Mutating a minibinder against a Paenibacillus JAB domain-containing protein

The target is a JAB domain-containing protein from an unclassified Paenibacillus, possibly a single domain of it.

Target sequence: MNRKIYLSERTMTKMHELTKAYPDVENGGIIFGRMNTRWIKIYDVSDAGPRARRSRYGVVFDNTYLLEYTSRKEAEDHFFVGTWHSHPSGCSTYPSSTDKETMVLLSKNFEICYYPVFCITKFEDGLFSLNFYELNEKQRIATREYILF

Starting binder sequence: MAESEEERKRRERFDRLMKIGARAGLLAFLLNTLDGDDEEIREAREAVKEVFKVVRKEMEKNPEDKDVLDQLEEFLAEIDDFIDKANDERMNR

Predicted starting complex, target first:
């Protein structure tokens, strides 16, 4: 059964700003919130960190930053529920083959509890785009609707 | 009013298991970002998979085995330390 995705307006604004800051390379981070069998509520995202290296083909995250950021969010009862990254101007928001490999890996680890969500964004020609994706049990990519709150 | 002491213990155990699972998910993601023919990276990835398997089993059990959660948290802390050290090497390349 598909869970409803709720995205806070503050979080959408933050992803917009982080995507706009690096329109020609990938940026990204962790998605934080709460979830159960019926819904995922997203309250925040991280950036990639101060030592991150960004290119057209990916982001090398500053994992120490992400661990520290996550610990602060856990103290606020907001937990890892997925990942996000941006695609450069000129690219679609659909997951690449590399993105799908990451989705497959993480979904196998979570298939016992809950599937993580994946979000891809873009900023092009003054427009911000955002799409959520999950893998179904056949490892096929499914686009997911979301509700702002 | 009030959840009983037993209800509170069940809720707290479930919440703790959910937190462990979420942290393991983060660590799985970070381990996937490491360039990975290193035996220690492969061992850490396998350890995270075992954490997920144990979390699933514990979510379906009667909540009597407290030592398992302590062990899972220790495993996650060890993986945190590994990722932190590996990150300094990767960032300083």
């Amino acid at each position: 059964m598909n869970r409803k995705i709720y995205l806070s307006e503050r979080t959408m604004t933050k992803m917009h700003e982080l995507t706009k800051a690096y329109p020609d390379v990938e940026n990204g981070g962790i998605i934080f919130g709460r979830m159960n069998t019926r819904w995922i509520k997203i309250y925040d995202v991280s950036d990639a960190g101060p030592r991150a290296r960004r290119s057209r083909y990916g982001v090398v995250f500053d994992n120490t930053y992400l661990l520290e950021y996550t610990s602060r969010k856990e103290a606020e009862d907001h937990f890892f529920v997925g990942t996000w990254h941006s695609h450069p101007s000129g690219c679609s928001t659909y997951p690449s083959s590399t993105d799908k490999e990451t989705m497959v890996l993480l979904s196998k680890n979570f298939e016992i509890c809950y599937y993580p969500v994946f979000c891809i964004t873009k900023f092009e020609d003054g427009l911000f785009s955002l799409n959520f994706y999950e893998l179904n049990e056949k490892q096929r990519i499914a686009t997911r609707e979301y509700i702002l709150f | 009013m009030a959840e009983s002491e037993e209800e509170r213990k069940r809720r707290e155990r479930f919440d703790r298991l959910m937190k462990i699972g979420a942290r393991a998910g983060l660590l799985a993601f970070l381990l996937n970002t490491l360039d990975g023919d290193d035996e220690e990276i492969r061992e850490a990835r396998e350890a995270v998979k075992e954490v997920f398997k144990v979390v699933r089993k514990e979510m379906e059990k009667n909540p009597e085995d407290k030592d398992v959660l302590d062990q899972l948290e220790e495993f996650l802390a060890e993986i945190d330390d590994f990722i932190d050290k590996a990150n300094d090497e990767r960032m300083n390349r």

All structures and outcomes here come from computational prediction, not from laboratory measurement.

Design 1 makes the mutation Lys19Arg in the binder's first helix and ranks level with its parent, the starting sequence. Lysine and arginine both lie against target Phe79, so the contact probably needs only the long aliphatic stem they share. A design becomes the parent only by ranking higher, so Lys19 stays.

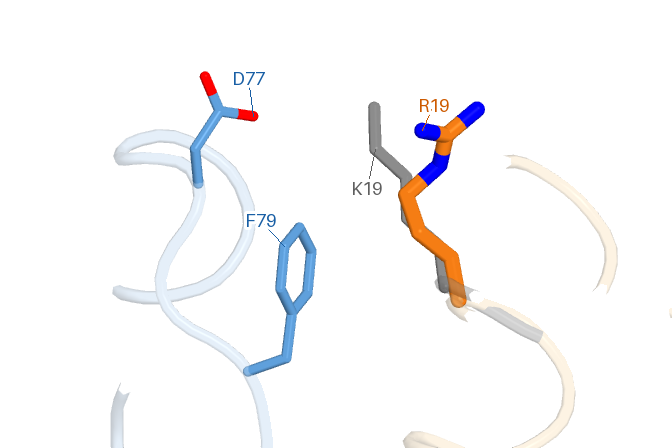
Lys19Arg near target Asp77 and Phe79, with the old side chain in gray, the new one in orange and target residues in blue. Throughout, dashed lines are the polar contacts of just the one model drawn; the text goes by what most predictions agree on, which may be fewer bonds.

Design 2 combines Phe14Val and Thr33Ile in the first helix, and it underperforms severely in silico. In the parent, binder Phe14 only grazes target Tyr114, while binder Thr33 rests on target Phe61. The mutant cannot be placed reliably on the target, so there are no new contacts to explain the drop or to show which mutation causes it.

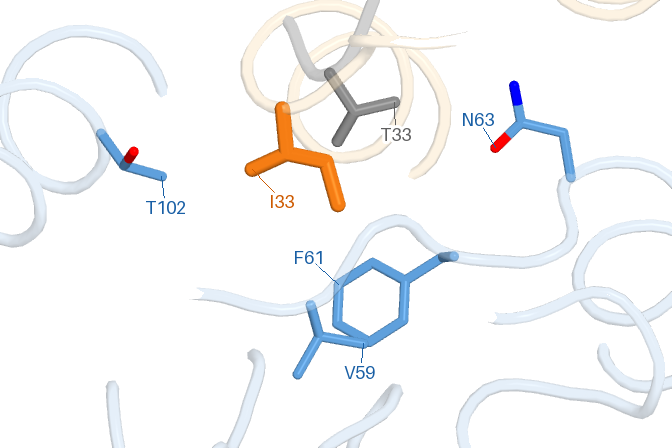
Thr33Ile with target Val59, Phe61, Asn63 and Thr102.

Design 3, Ala28Gln in the first helix, is predicted to be harmless. The alanine scarcely reaches target Leu106 and Asn109, whereas glutamine settles against target Leu105 and Leu106. Elsewhere, binder Thr33 leaves target Phe61 and binder Arg56 leaves target Ile112, which may cancel the gain.

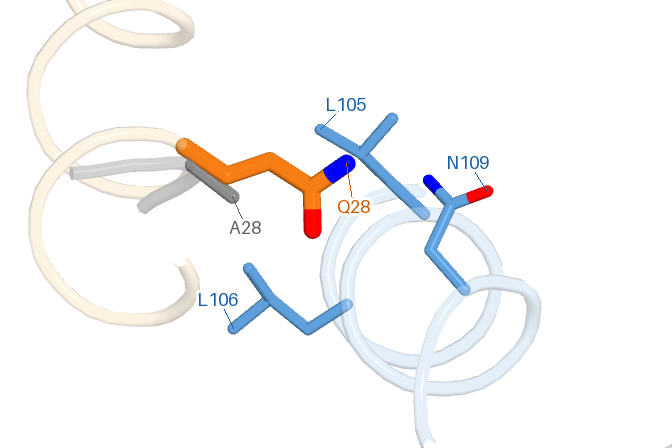
Ala28Gln beside target Leu105, Leu106 and Asn109.

Design 4 introduces Leu26Val, with no real change in rank. This first-helix leucine sits against target Ile30, Thr70 and Phe80. The shorter valine gives up Thr70, and binder Phe29 loses target Thr102. Keeping the more hydrophobic target partners, Ile30 and Phe80, appears to be enough.

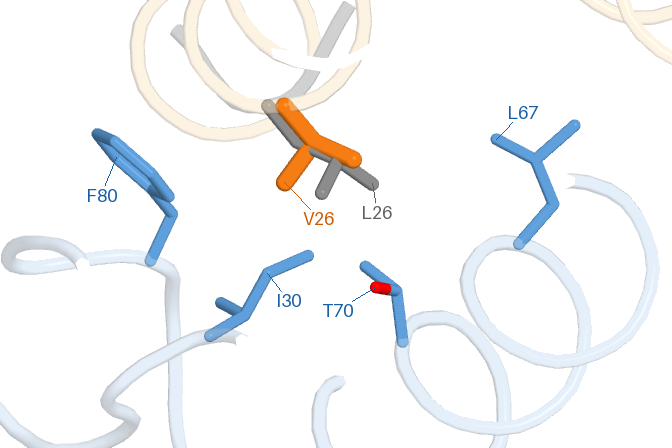
Leu26Val among target Ile30, Leu67, Thr70 and Phe80.

Design 5 carries Ala28Gly and ranks about the same as the parent. Removing the methyl group ends its faint contact with target Leu106 and Asn109, while binder Val55 picks up target Ile112. The alanine seems to contribute little to the interface.

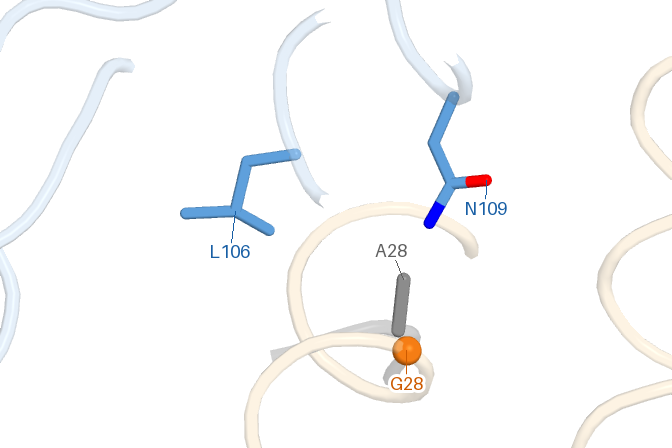
Ala28Gly with target Leu106 and Asn109.

Design 6 reverses a charge in the third helix with Asp84Arg, which is predicted to boost binding. The aspartate touches and hydrogen-bonds to target Thr64. Arginine instead lies along target Leu67 and forms a salt bridge with target Glu68, and the backbone of binder Arg93 gains a hydrogen bond to target Arg53. A long, positive side chain plausibly suits this spot because its stem can cover the leucine while its tip pairs with the acid. This design becomes the parent.

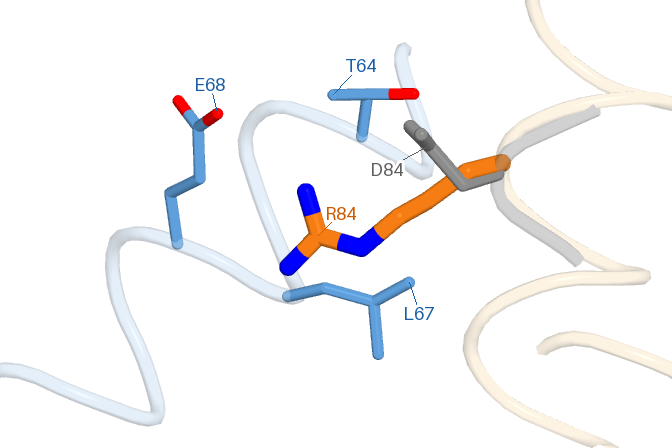
Asp84Arg with target Thr64, Leu67 and Glu68.

Design 7 pairs Ala28Lys with Asn32Gln and ranks lower than the new parent. Lys28 reaches target Leu105 and Leu106, while Gln32 keeps target Leu105 but lacks the asparagine's hydrogen bond to target Thr102. The whole binder shifts: its Phe14, Met18 and Ala22 meet target Asn36, Met35 and Phe80, respectively, and its Met18, Thr33 and Phe52 leave target Tyr114, Phe61 and Asn109. Lengthening side chains one helical turn apart may push the first helix out of place, though neither mutation can be blamed alone.

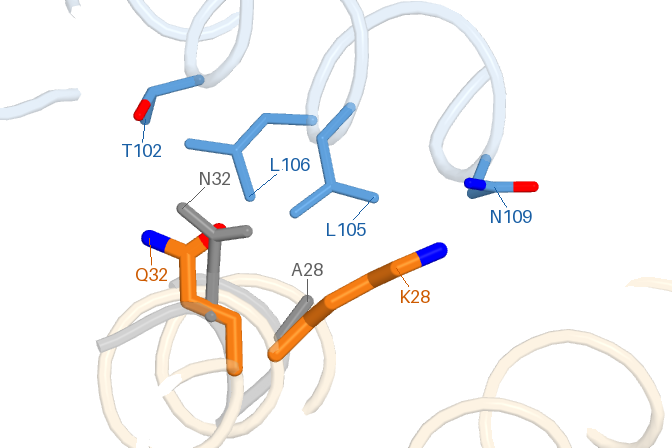
Ala28Lys and Asn32Gln near target Thr102, Leu105, Leu106 and Asn109.

Design 8, with Ala22Met and Asn87Ser, is predicted to be neutral. In the first helix, Met22 replaces a light touch on target Phe79 and Phe80 with fuller contact on target Met35 and Phe79. In the third helix, Asn87 hydrogen-bonds to target Asp62, Thr64 and the backbone of Asn63, whereas serine merely rests against Asn63. Binder Arg90 also loses target Val60 and Phe61, and binder Leu30 loses target Leu66. The methionine, or a new hydrogen bond from binder Asp88 to target Thr64, may offset these losses.

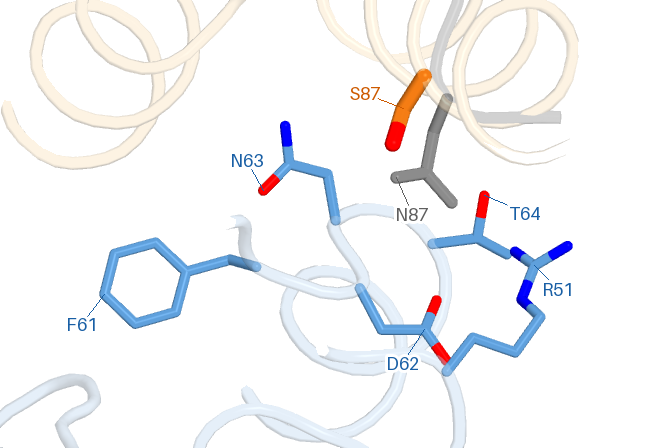
Asn87Ser with target Arg51, Phe61, Asp62, Asn63 and Thr64.

Design 9 makes Ala28Ser, and the ranking holds steady. The hydroxyl forms a hydrogen bond to target Asn109, which alanine only brushes. Such a bond may do little more than replace one with water.

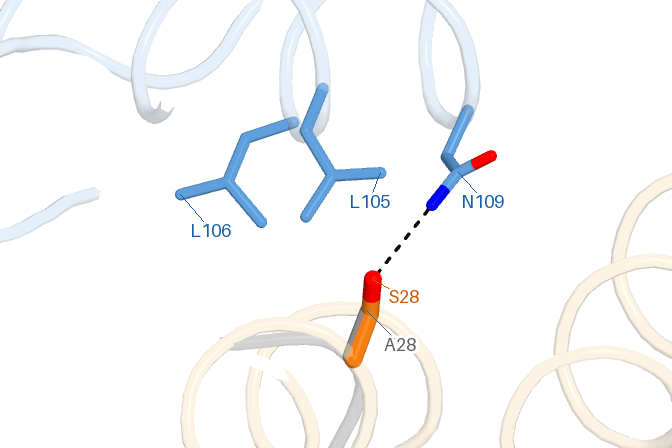
Ala28Ser beside target Leu105, Leu106 and Asn109.

Design 10, Gly25Leu in the first helix, performs on a par with the parent in silico. Glycine makes only glancing contact with target Phe80, Leu106 and Phe110, while leucine nestles against all of them and target Pro116. There is evidently room for a hydrophobic side chain, but the contacts do not explain why filling it brings no gain.

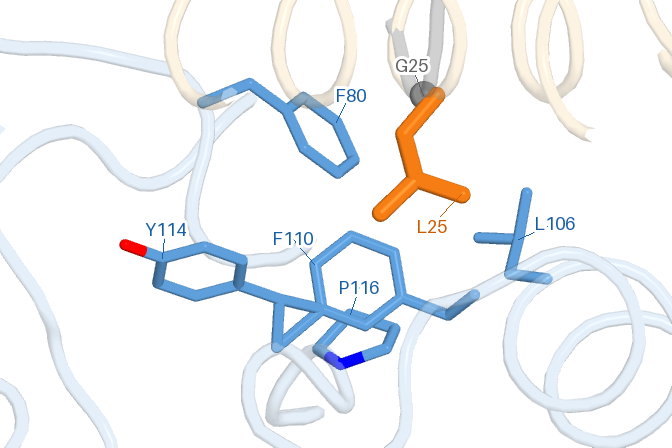
Gly25Leu among target Phe80, Leu106, Phe110, Tyr114 and Pro116.

Design 11 places Ile83Thr in the third helix and is predicted to diminish binding. Isoleucine spans target Asn63 and Leu67, but the smaller, more polar threonine keeps only Leu67. Binder Asn87 no longer packs against target Asp62, and the backbones of binder Arg90 and Arg93 lose their hydrogen bonds to target Arg53. New hydrogen bonds from the binder's Leu30 backbone to target Asn63 and its Asp88 to target Thr64 apparently do not compensate. The isoleucine may help seat the whole end of this helix.

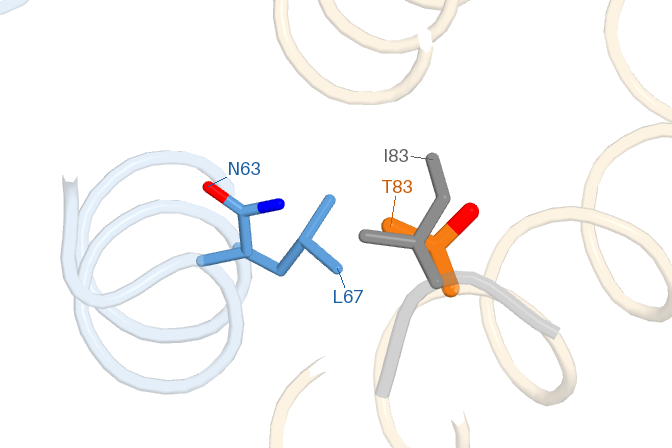
Ile83Thr with target Asn63 and Leu67.

Design 12 joins Ala28Ser to Phe52Ile, a combination predicted to be harmless. Ser28 again hydrogen-bonds to target Asn109. In the second helix, Phe52 covers target Asn109, Phe110 and Ile112, whereas isoleucine reaches only Asn109. Binder Leu30 also loses target Leu66. Since Ala28Ser alone is neutral, the aromatic ring at position 52 appears dispensable.

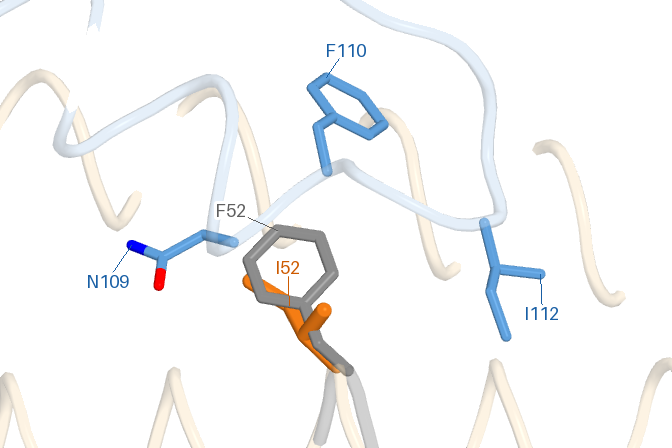
Phe52Ile near target Asn109, Phe110 and Ile112.

Design 13 has Phe29Leu and ranks alongside the parent. The first-helix phenylalanine fits among target Ile30, Phe61, Thr83, Thr102 and Leu106. Leucine retains Thr83 and Leu106 and adds target Phe80, while binder Leu30 and Thr33 lose target Leu66 and Phe61, respectively. Despite the ring's broad reach, this pocket seems to accept a smaller hydrophobic residue.

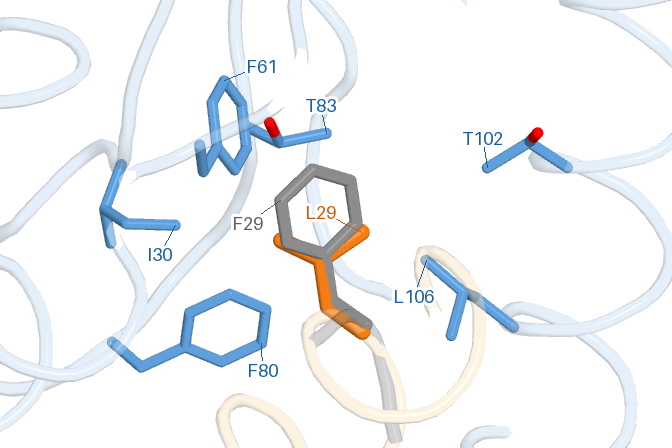
Phe29Leu among target Ile30, Phe61, Phe80, Thr83, Thr102 and Leu106.

Design 14, Asn87Arg, is predicted to be harmful. The asparagine's network with target Asp62, Asn63 and Thr64 gives way to a hydrogen bond with the backbone of target Phe61. Binder Arg90 loses target Arg53 and Val60, and binder Leu30 loses target Leu66. Serine also gives up the network in design 8 without a net penalty, so the lost bonds may be only part of the cause. Arginine's bulk or charge may also disturb the end of the helix.

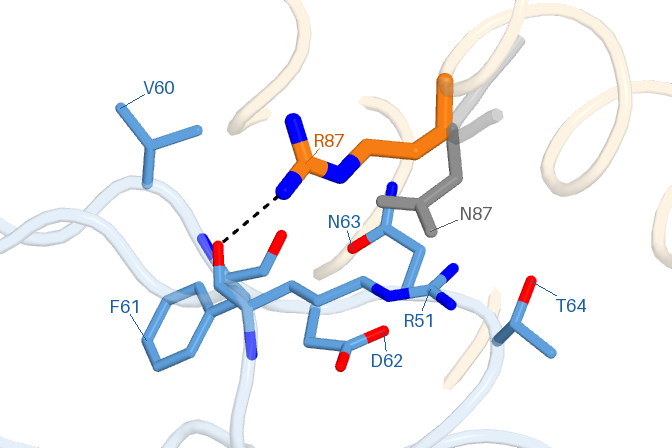
Asn87Arg with target Arg51, Val60, Phe61, Asp62, Asn63 and Thr64.

Design 15 makes Asp88Ala in the third helix, leaving predicted binding essentially unchanged. The salt bridge to target Arg51 disappears, and alanine finds no lasting partner. That ion pair seems to add little, as is common when charges remain exposed to water.

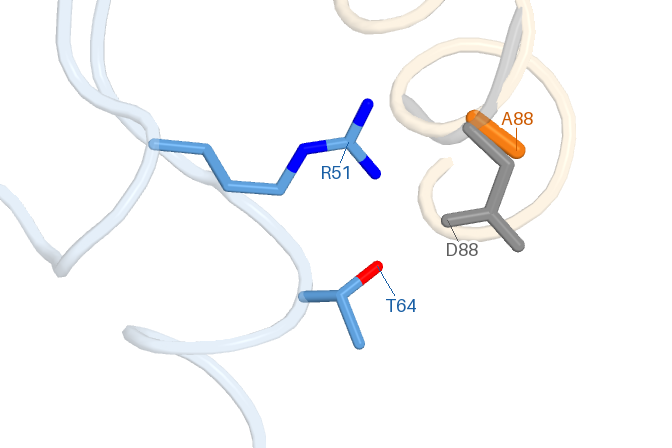
Asp88Ala near target Arg51 and Thr64.

Design 16 combines Leu26Ile and Ala28Glu, and it underperforms in silico. Ile26 keeps the leucine's target partners, Ile30, Thr70 and Phe80. Glu28 reaches further than alanine, lying against target Leu106 and Asn109 and hydrogen-bonding to the latter. The contacts alone do not explain the decline. A charge beside a hydrophobic patch or a poorer fit of isoleucine could be responsible, but neither mutation is tested separately.

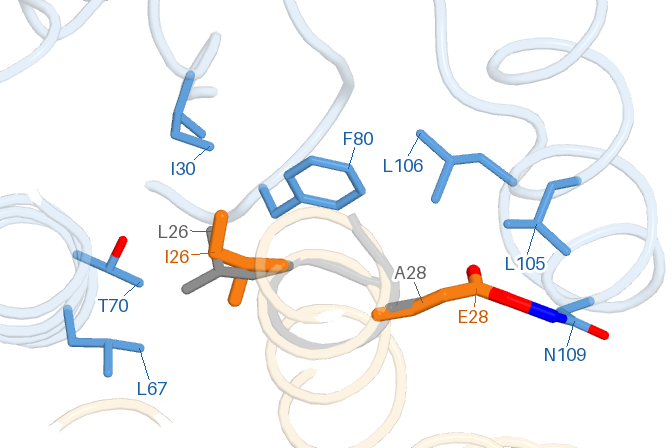
Leu26Ile and Ala28Glu with target Ile30, Thr70, Phe80, Leu106 and Asn109.

Design 17, carrying Arg23Tyr and Asn87Val, ranks far lower. In the first helix, Arg23 hydrogen-bonds to target Ser71 and forms a salt bridge with target Glu74, whereas tyrosine only skims Glu74. Val87 touches target Asn63 but has no polar group to replace the asparagine's bonds. Binder Arg90 loses target Arg53, Val60 and Phe61, although binder Met18 gains target Cys113. Losing polar anchors on both helices probably accounts for the large drop, with each mutation's share unknown.

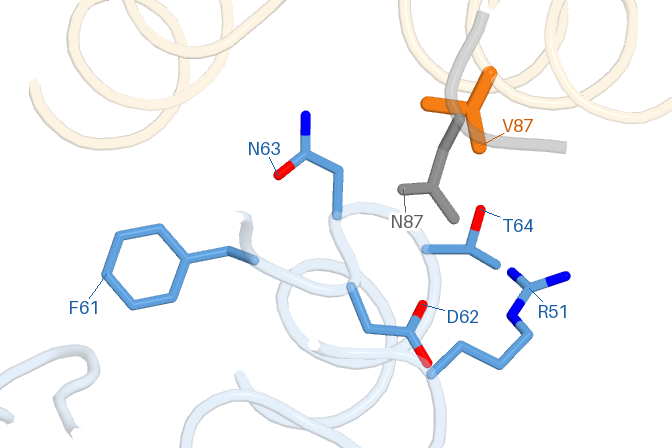
Asn87Val with target Arg51, Phe61, Asp62, Asn63 and Thr64.

Design 18 combines Ala28Gln and Arg56Glu, and it outperforms the parent in silico. Where alanine makes only marginal contact, Gln28 lies against target Leu105 and Leu106 and hydrogen-bonds to target Asn109. In the second helix, Glu56 stays on target Ile112 but lacks the arginine's hydrogen bond to the backbone of target Glu111. Binder Met18 gains target Cys113. An uncharged amide may suit the mixed surface facing position 28, yet Ala28Gln alone is neutral on the starting sequence and Arg56Glu is never tested alone. The gain therefore belongs to the pair, and both are kept.

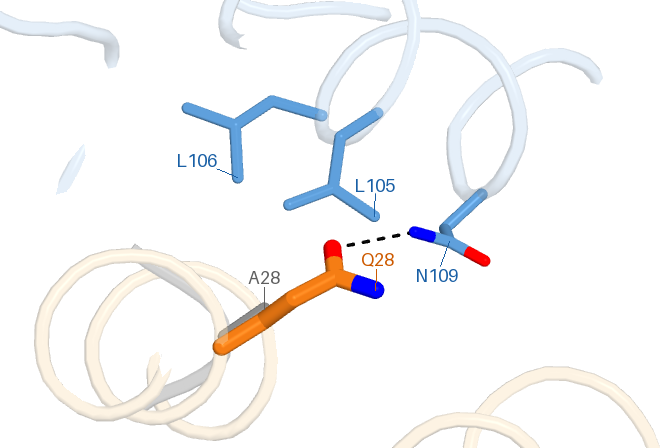
Ala28Gln with target Leu105, Leu106 and Asn109.

Design 18 is the best overall, carrying Ala28Gln, Arg56Glu and Asp84Arg. It ranks far higher than the starting binder, and its interface is predicted with confidence.

Final binder sequence: MAESEEERKRRERFDRLMKIGARAGLLQFLLNTLDGDDEEIREAREAVKEVFKVVEKEMEKNPEDKDVLDQLEEFLAEIDDFIRKANDERMNR

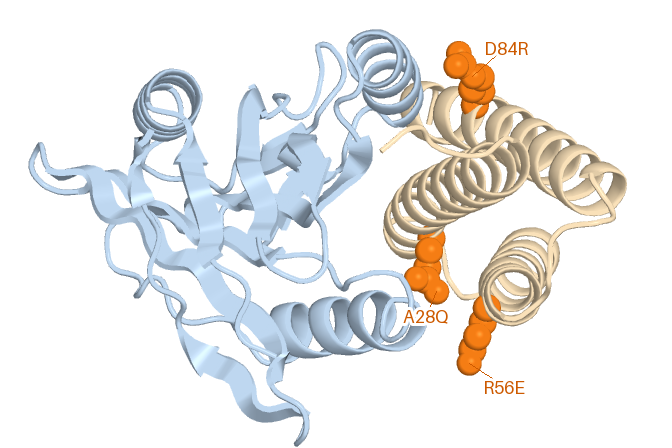
The final complex, with the target in pale blue, the binder in pale orange and the side chains of Ala28Gln, Arg56Glu and Asp84Arg as orange spheres.

The predictions favor a binder with a hydrophobic center and polar anchors around it. Binder Leu26, Phe29 and Leu30 cover the target surface around Ile30, Phe61, Leu67, Phe80 and Leu106, and somewhat smaller hydrophobic residues are tolerated at 26 and 29. On the third helix, the favored residues are a nonpolar isoleucine at 83, an arginine at 84 that reaches target Leu67 and Glu68, and a compact polar residue at 87, where asparagine bonds to target Asp62 through Thr64. The best design also keeps Arg23 against target Ser71 and Glu74, and combines an uncharged Gln28 with Glu56.

Binder positions 19, 25, 52 and 88 accept the replacements tried, and added contact does not by itself raise the ranking. The predictions argue against threonine at 83 and arginine at 87. They also disfavor both designs with a charge at 28 and, most strongly, Phe14Val with Thr33Ile and Arg23Tyr with Asn87Val, although these warnings rest on paired mutations.